Minibinder variants against a bacterial PadR-family protein

The target is a bacterial protein containing a PadR-type transcription regulator N-terminal domain, and the sequence shown may cover only one domain of it. The binding site is a helical face, together with nearby strand and loop residues.

Target sequence: MGRKTLETLTESMFYVLMALLRQARCGTEIAEYISAVTQSRVRLGPGTLYTILAKFEEVGLIRETAVEGRKRTYALTDAGLERYEEELVRLRSCLADAEEERRAMDYETEDGAQTVPG

Starting minibinder, 71 residues: NPGLTPAERRRRRAEREARQALELMLDNGPSEEEIQEVLREFVRKFISVGFSPARARRIAERTYREVKAAQ

Here is the predicted structure of the unmutated complex.
């Protein structure tokens, strides 16, 4: 199958997908969700937000839903959920590798303490 | 285009992405205030990829006019 290989999601892209996991949201609600869940560490301006939404719609990770004469909302597709879960696996692996390296550093700094072979 | 530097490619990509975002935004029936906020952010993005402030503003406004006219 000739599936296009996707690059690693940016942090903003990851949080946009997260904002849509449990409910459809409009652009303003997505930005508010991300600010709240990250305690303002990640803040998306509307230009960045619409850039991400346009890309995600183009590649099929989200779709626009109909609303009762109000702002348009976006919902995560099955492909969008899959992409989010793939990123979670990648992030967990990165964290696990980093924690292993940190443990090795700790052994080296324990005054030359010997590592007991297991 | 094989003749572009990496910086020129970043600028062209930023312009293309802004156009796509404006197309999507205008489908959502934005207020004038929302439009101006988005244009300000695109100006900042254009400056970050190497446009002068004046040129960044002109490009953002022209892109908006072109997208709106194409509806």

Every structure and binding outcome described here comes from computation, not from experiment.

The helical part of the target site consists of P46, G47, T48, Y50, T51, L53, A54, K55, E57 and E58. Strands contribute E64 and Y74, and loops contribute G45, R70 and R72.

In helix 1 of the starting binder, E17 rests on target T51, A21 and M25 on Y50, and L24 on Y50, L53 and A54, while N28 hydrogen-bonds to Y74. In binder helix 2, E37 and V38 meet target P46, and F42 meets G47. Binder E41 lies over target G45, P46 and G47 and hydrogen-bonds to the backbone of G47 and T48.

All replacements are in the binder. Each variant is made from, and compared with, the best design so far, called the parent.

1. L24->Y with F42->H is predicted to impair binding. In the parent, L24 sits against target Y50, L53 and A54, and F42 covers target G47. The variant has no reliable modelled placement, so its contacts are unknown. Both replacements put polar groups at largely nonpolar contacts, and either could be responsible.

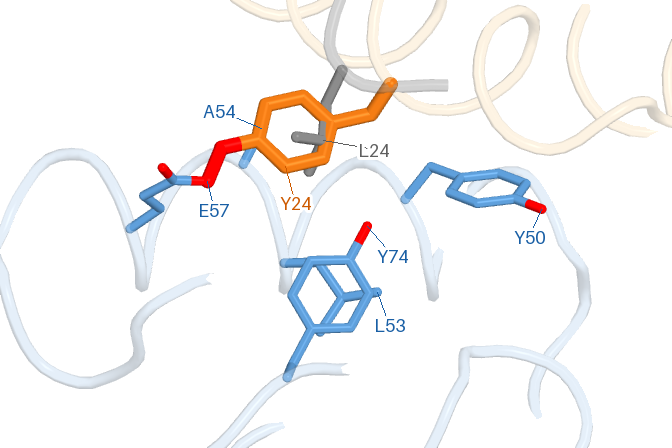
L24->Y near target Y50, L53 and A54, with the old side chain in gray, the new one in orange and target residues in blue. Only one of the repeated predictions is pictured each time, with dashes for its possible hydrogen bonds; the text goes by what most predictions agree on, which may be fewer bonds.

2. With L24->N and E41->D, the binder ranks below the parent in predicted binding. Its position on the target is uncertain. Asparagine is a small, polar substitute for the leucine on target Y50, L53 and A54. Aspartate keeps the charge of E41 but is one carbon shorter, so it may fail to reach the backbone of target G47 and T48.

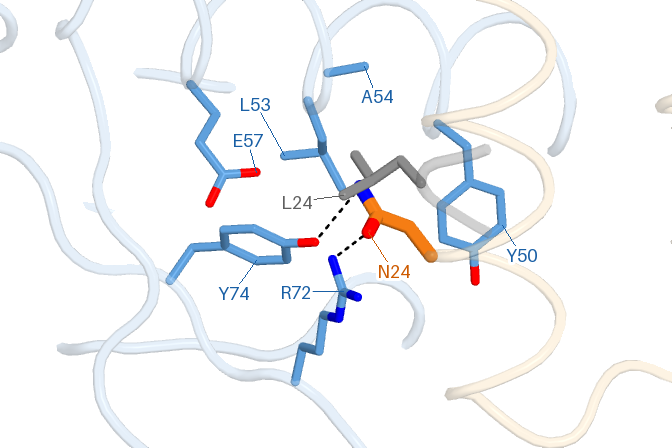
L24->N beside target Y50, L53, A54 and Y74.

3. E17->F in the binder is predicted to weaken binding. The parent's glutamate in helix 1 leans on target T51, and the variant cannot be placed with confidence. A rigid aromatic ring may fit poorly beside this small polar residue, though there is no dependable structure to show it.

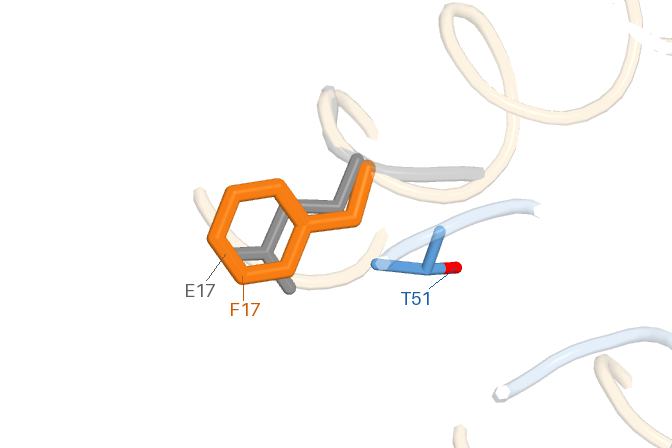
E17->F near target T51, with the variant laid onto the parent's pose.

4. The form carrying E34->K and E41->D is expected to grip the target less tightly. Binder E34 has no lasting contact in the parent, whereas E41 bonds to the target backbone at G47 and T48. No clear binding arrangement emerges. This second setback involving aspartate suggests that length matters at position 41, but the charge reversal at 34 may contribute.

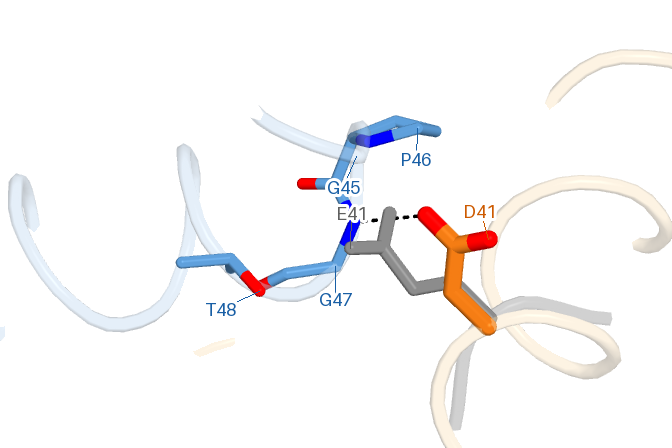
E41->D beside target G45, P46, G47 and T48.

5. D27->K is predicted to improve binding greatly. The aspartate in helix 1 only grazes target R72, while the lysine packs against it, and binder N28 gains a hydrogen bond to target Y50. Lysine beside arginine looks unfavorable by charge alone. However, its long chain offers more packing surface, and the acidic target E64 nearby plausibly offsets the repulsion. This variant becomes the parent.

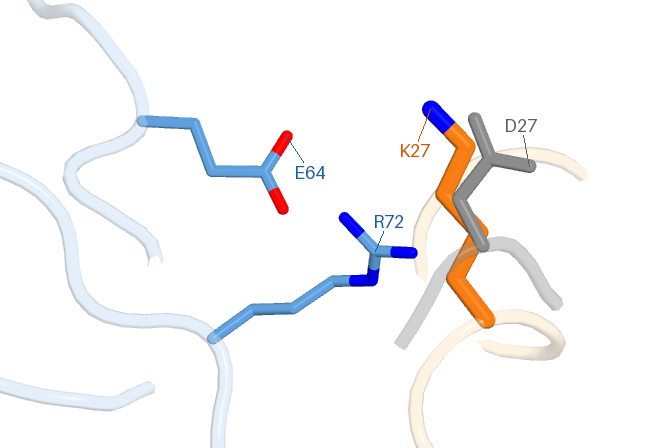
D27->K with target E64 and R72.

6. With R13->E and P30->L, the binder ranks above the parent in computed binding. R13 holds a positive charge near target K55, and glutamate removes that repulsion while making little direct contact. In the binder's loop, P30 has no regular partner, but leucine reaches target Y50. Elsewhere, binder R16 gains a salt bridge to target E58, and N28 packs against Y50 and hydrogen-bonds to Y74 instead of Y50. Binder E37 and E41 lose their packing on target P46 and G45, respectively. Charge relief and added nonpolar contact may both help, and both replacements are carried forward.

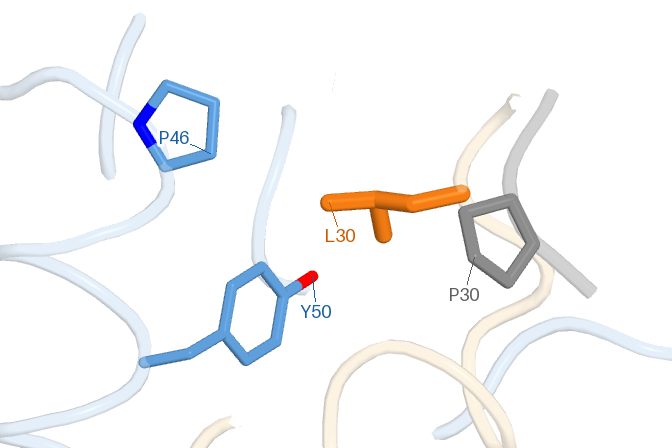
P30->L near target P46 and Y50.

7. Q20->K and L30->Y together are predicted to weaken binding sharply. Q20 brushes target A54 and E58, and lysine forms a salt bridge with E58. Tyrosine at 30 keeps the contact with target Y50, and binder N28 and E41 gain hydrogen bonds to target Y50 and T48, respectively. These apparently favorable contacts do not explain the loss, and the parent is retained.

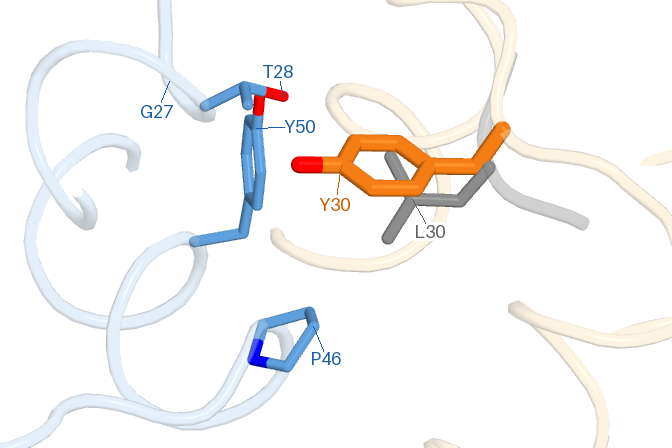
L30->Y among target G27, T28, P46 and Y50.

8. The form carrying Q20->Y and A21->E is expected to hold the target far less tightly. In the parent, Q20 lies at the fringe of target A54 and E58, and A21 fits against Y50 and T51. The variant lacks a trustworthy placement. A charged glutamate may not fit where a methyl group sits, although the bulky tyrosine could also interfere.

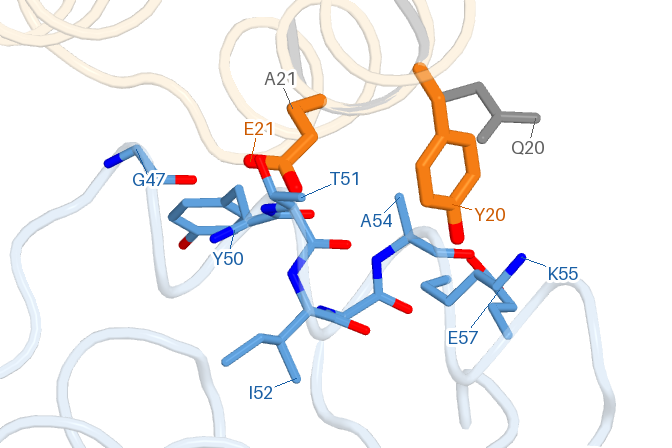
A21->E and Q20->Y near target Y50, T51 and A54, with the variant laid onto the parent's pose.

9. N28->R is predicted to impair binding severely. The asparagine nestles against target Y50 and R72 and hydrogen-bonds to Y74, whereas the arginine variant has no well-defined bound position. As a lone replacement, it shows that position 28 is sensitive. A likely reason is that arginine is too long for the amide's hydrogen-bond geometry and brings another positive charge to target R72.

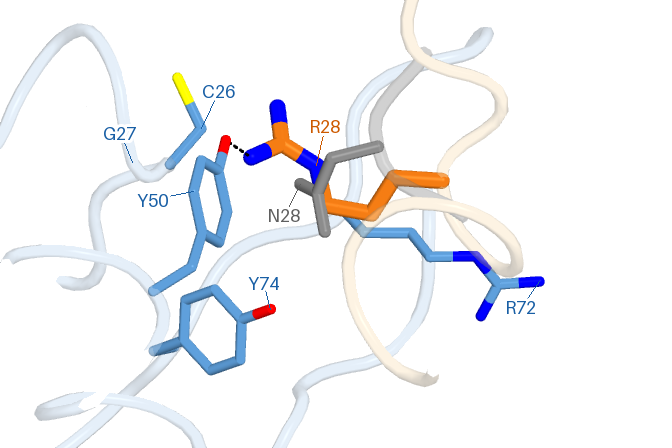
N28->R beside target Y50, R72 and Y74.

10. With L24->P and V38->M, the binder ranks far below the parent in predicted binding. In the parent, L24 contacts target Y50, L53, A54 and Y74, and V38 contacts P46 and G47. The new contacts cannot be assigned reliably. Proline lacks the backbone NH needed for helical hydrogen bonding and may distort helix 1, while methionine may crowd the close approach of helix 2.

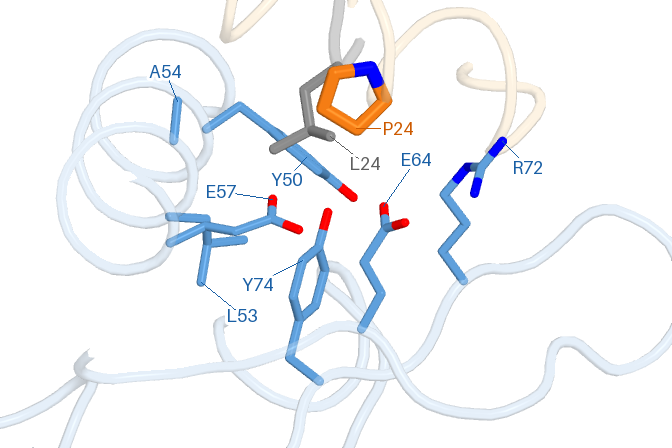
L24->P facing target Y50, L53, A54 and Y74.

11. L24->K and V38->A in the binder are predicted to strengthen binding. Lysine preserves leucine's packing on target Y50, L53 and A54, gives up Y74 and adds a salt bridge to E57. Its hydrocarbon stem and charged tip suit a nonpolar patch with an acidic rim. Alanine touches target P46 and G47 more lightly than valine does, yet binder M25, E34 and E37 all gain contact with P46, perhaps because the smaller residue lets them settle closer. Both replacements enter the parent, with their separate effects unresolved.

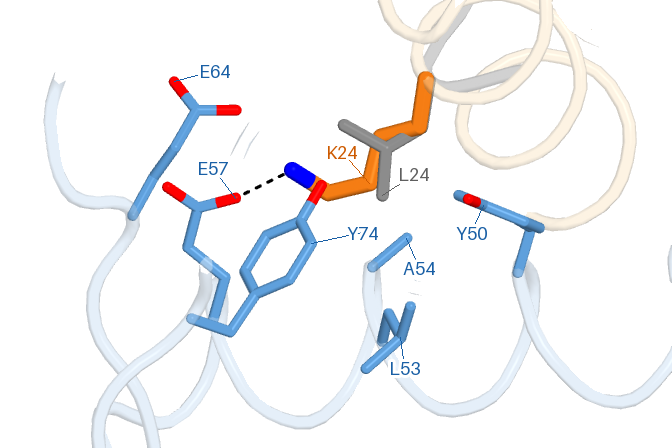
L24->K with target Y50, L53, A54 and E57.

12. The K24->W form is expected to grip the target much less tightly. Tryptophan retains contact with target Y50, L53, A54 and E57 and extends to Y74, but the salt bridge to E57 is gone. Since uncharged leucine also serves well here, the ring's bulk and rigidity may matter beyond the lost charge.

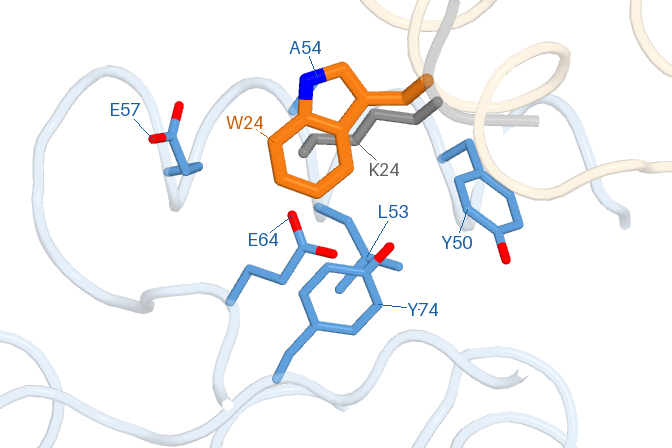
K24->W against target Y50, L53, E57 and Y74.

13. The combination of E15->R, K24->L and M25->I is predicted to improve binding. Position 15 makes no sustained target contact with either side chain. Returning to leucine at 24 keeps target Y50, L53 and A54 but surrenders the E57 salt bridge. Isoleucine at 25 keeps target Y50 and loses P46, as binder E34 also leaves P46. The contacts alone do not account for the gain, though compact nonpolar side chains may fit better around Y50. All three replacements are kept.

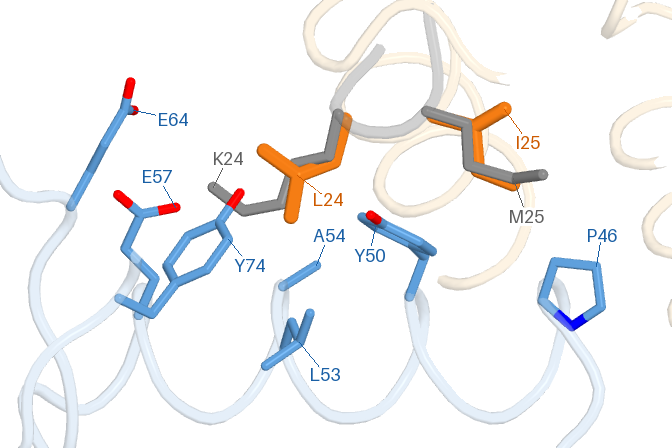
K24->L and M25->I near target P46, Y50, L53, A54 and E57.

14. With N28->W and L30->W, the binder ranks far below the parent in computed binding. At 28, tryptophan still meets target R72 and hydrogen-bonds to Y74, but trades Y50 for E64. At 30, it keeps leucine's contact with target Y50, adds a hydrogen bond to it and reaches target T28. The loss is not evident from these contacts. One possibility is that two large rings so close together are hard to accommodate without strain.

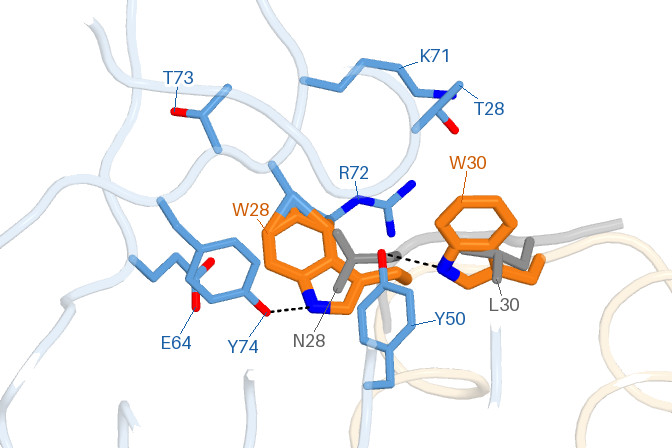
N28->W and L30->W among target T28, Y50, E64, R72 and Y74.

15. E17->F, L24->F and E41->I together are predicted to weaken binding. Position 17 goes from skimming target T51 to packing against T51, A54 and K55, and F24 adds target E57 and Y74 to leucine's contacts. Isoleucine at 41 touches target T48 but cannot reproduce glutamate's hydrogen bonds to G47 and T48. The binder also shifts: A21 leaves target Y50 and T51, N28 leaves R72, L30 and E34 reach P46, and E13 approaches the like-charged target E58. The added aromatic contact apparently does not make up for the lost hydrogen bonds and altered fit.

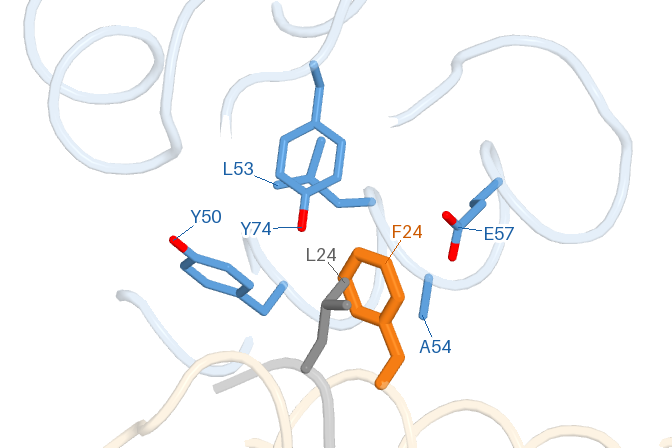
L24->F beside target Y50, L53, A54, E57 and Y74.

16. The form carrying R16->Y and R44->A is expected to grip about as tightly as the parent. Tyrosine exchanges arginine's salt bridge to target E58 for a hydrogen bond and packing with the same residue, which may be a roughly even trade. Position 44 in helix 2 has no consistent target contact either way. Neither replacement is carried forward.

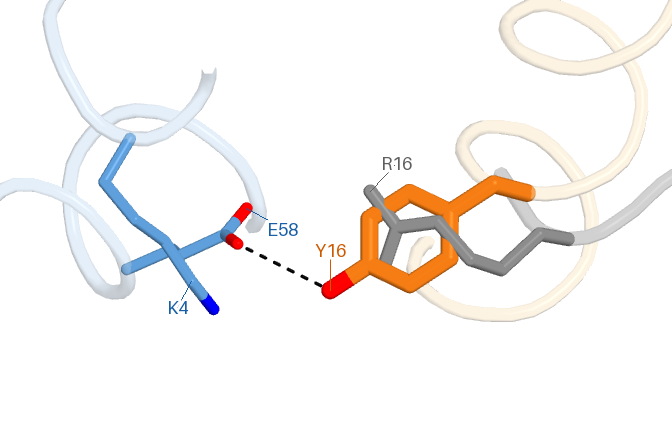
R16->Y with target K4 and E58.

17. R16->S with Q20->H and A38->T is predicted to impair binding. Serine loses the salt bridge to target E58, while histidine, like glutamine, only brushes A54 and E58. Threonine at 38 meets target G47 where alanine meets P46. Binder K27 also loses its salt bridge to target E64, along with its closeness to the charge of R72. The missing salt bridges are a plausible cause, but no single replacement can be blamed.

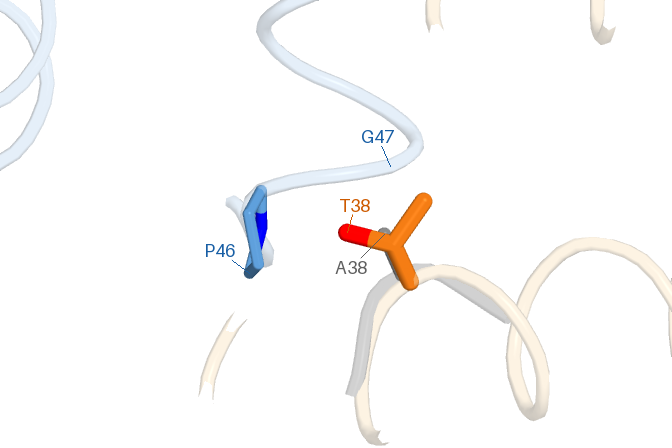
A38->T next to target P46 and G47.

18. With V43->I, the binder ranks alongside the parent in predicted binding. Neither side chain at this helix 2 position engages the target steadily, so one extra carbon presumably changes little at the interface. The parent keeps valine.

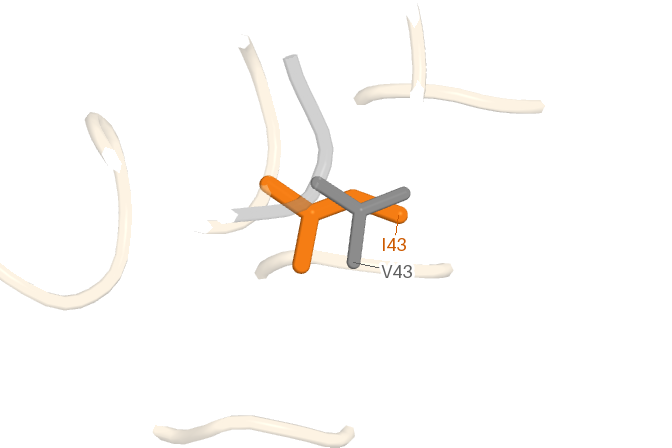
V43->I, with no target residue close enough to be drawn.

19. N28->I, E34->M and E41->H in the binder are predicted to weaken binding greatly. In the parent, N28 hydrogen-bonds to target Y74, E41 bonds to G47 and T48, and E34 hardly reaches P46. The variant's bound arrangement is unresolved. Isoleucine has no side-chain hydrogen-bonding group, and histidine differs from glutamate in shape and charge, so both polar anchors may be lost at once.

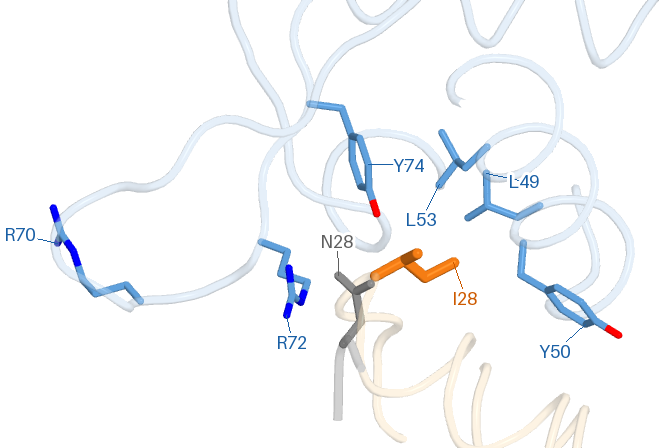
N28->I near target Y50, R72 and Y74.

The best design overall is variant 13, which is predicted to bind far better than the start and has a confidently modelled interface. It carries R13->E, E15->R, M25->I, D27->K, P30->L and V38->A, with position 24 back at leucine.

Final sequence: NPGLTPAERRRREARREARQALELILKNGLSEEEIQEALREFVRKFISVGFSPARARRIAERTYREVKAAQ

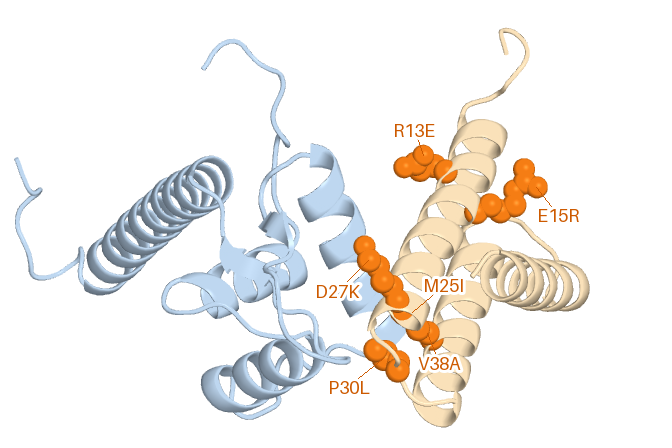
The final complex, with the target in pale blue, the binder in pale orange and the side chains that differ from the start as orange spheres.

Against this target, the predictions favor compact nonpolar side chains around target Y50, supplied by binder A21, L24, I25 and L30. Lysine is also accommodated at 24, where it can reach target E57. Two polar anchors appear in both the starting and final models: binder N28 for target Y74, and binder E41 for the backbone of target G47 and T48. The case for E41 is less direct, because it is only ever replaced alongside other residues. Near it, a small residue at binder 38 appears to suit target P46, with E37 and F42 completing the cover of P46 and G47.

The clearest single predicted gain is lysine at binder 27, which in the final model packs against target R72 and pairs with E64. The predictions also favor a partner for target E58 at binder 16, either arginine or tyrosine, and possibly the removal of positive charge at 13 near target K55. They argue against arginine at 28, tryptophan at 24 and phenylalanine at 17. Combined replacements further caution against proline or other aromatics at 24, larger residues at 21 and 30, and shortening or neutralizing E41. Extra contacts from bulky side chains are not enough on their own to improve predicted binding.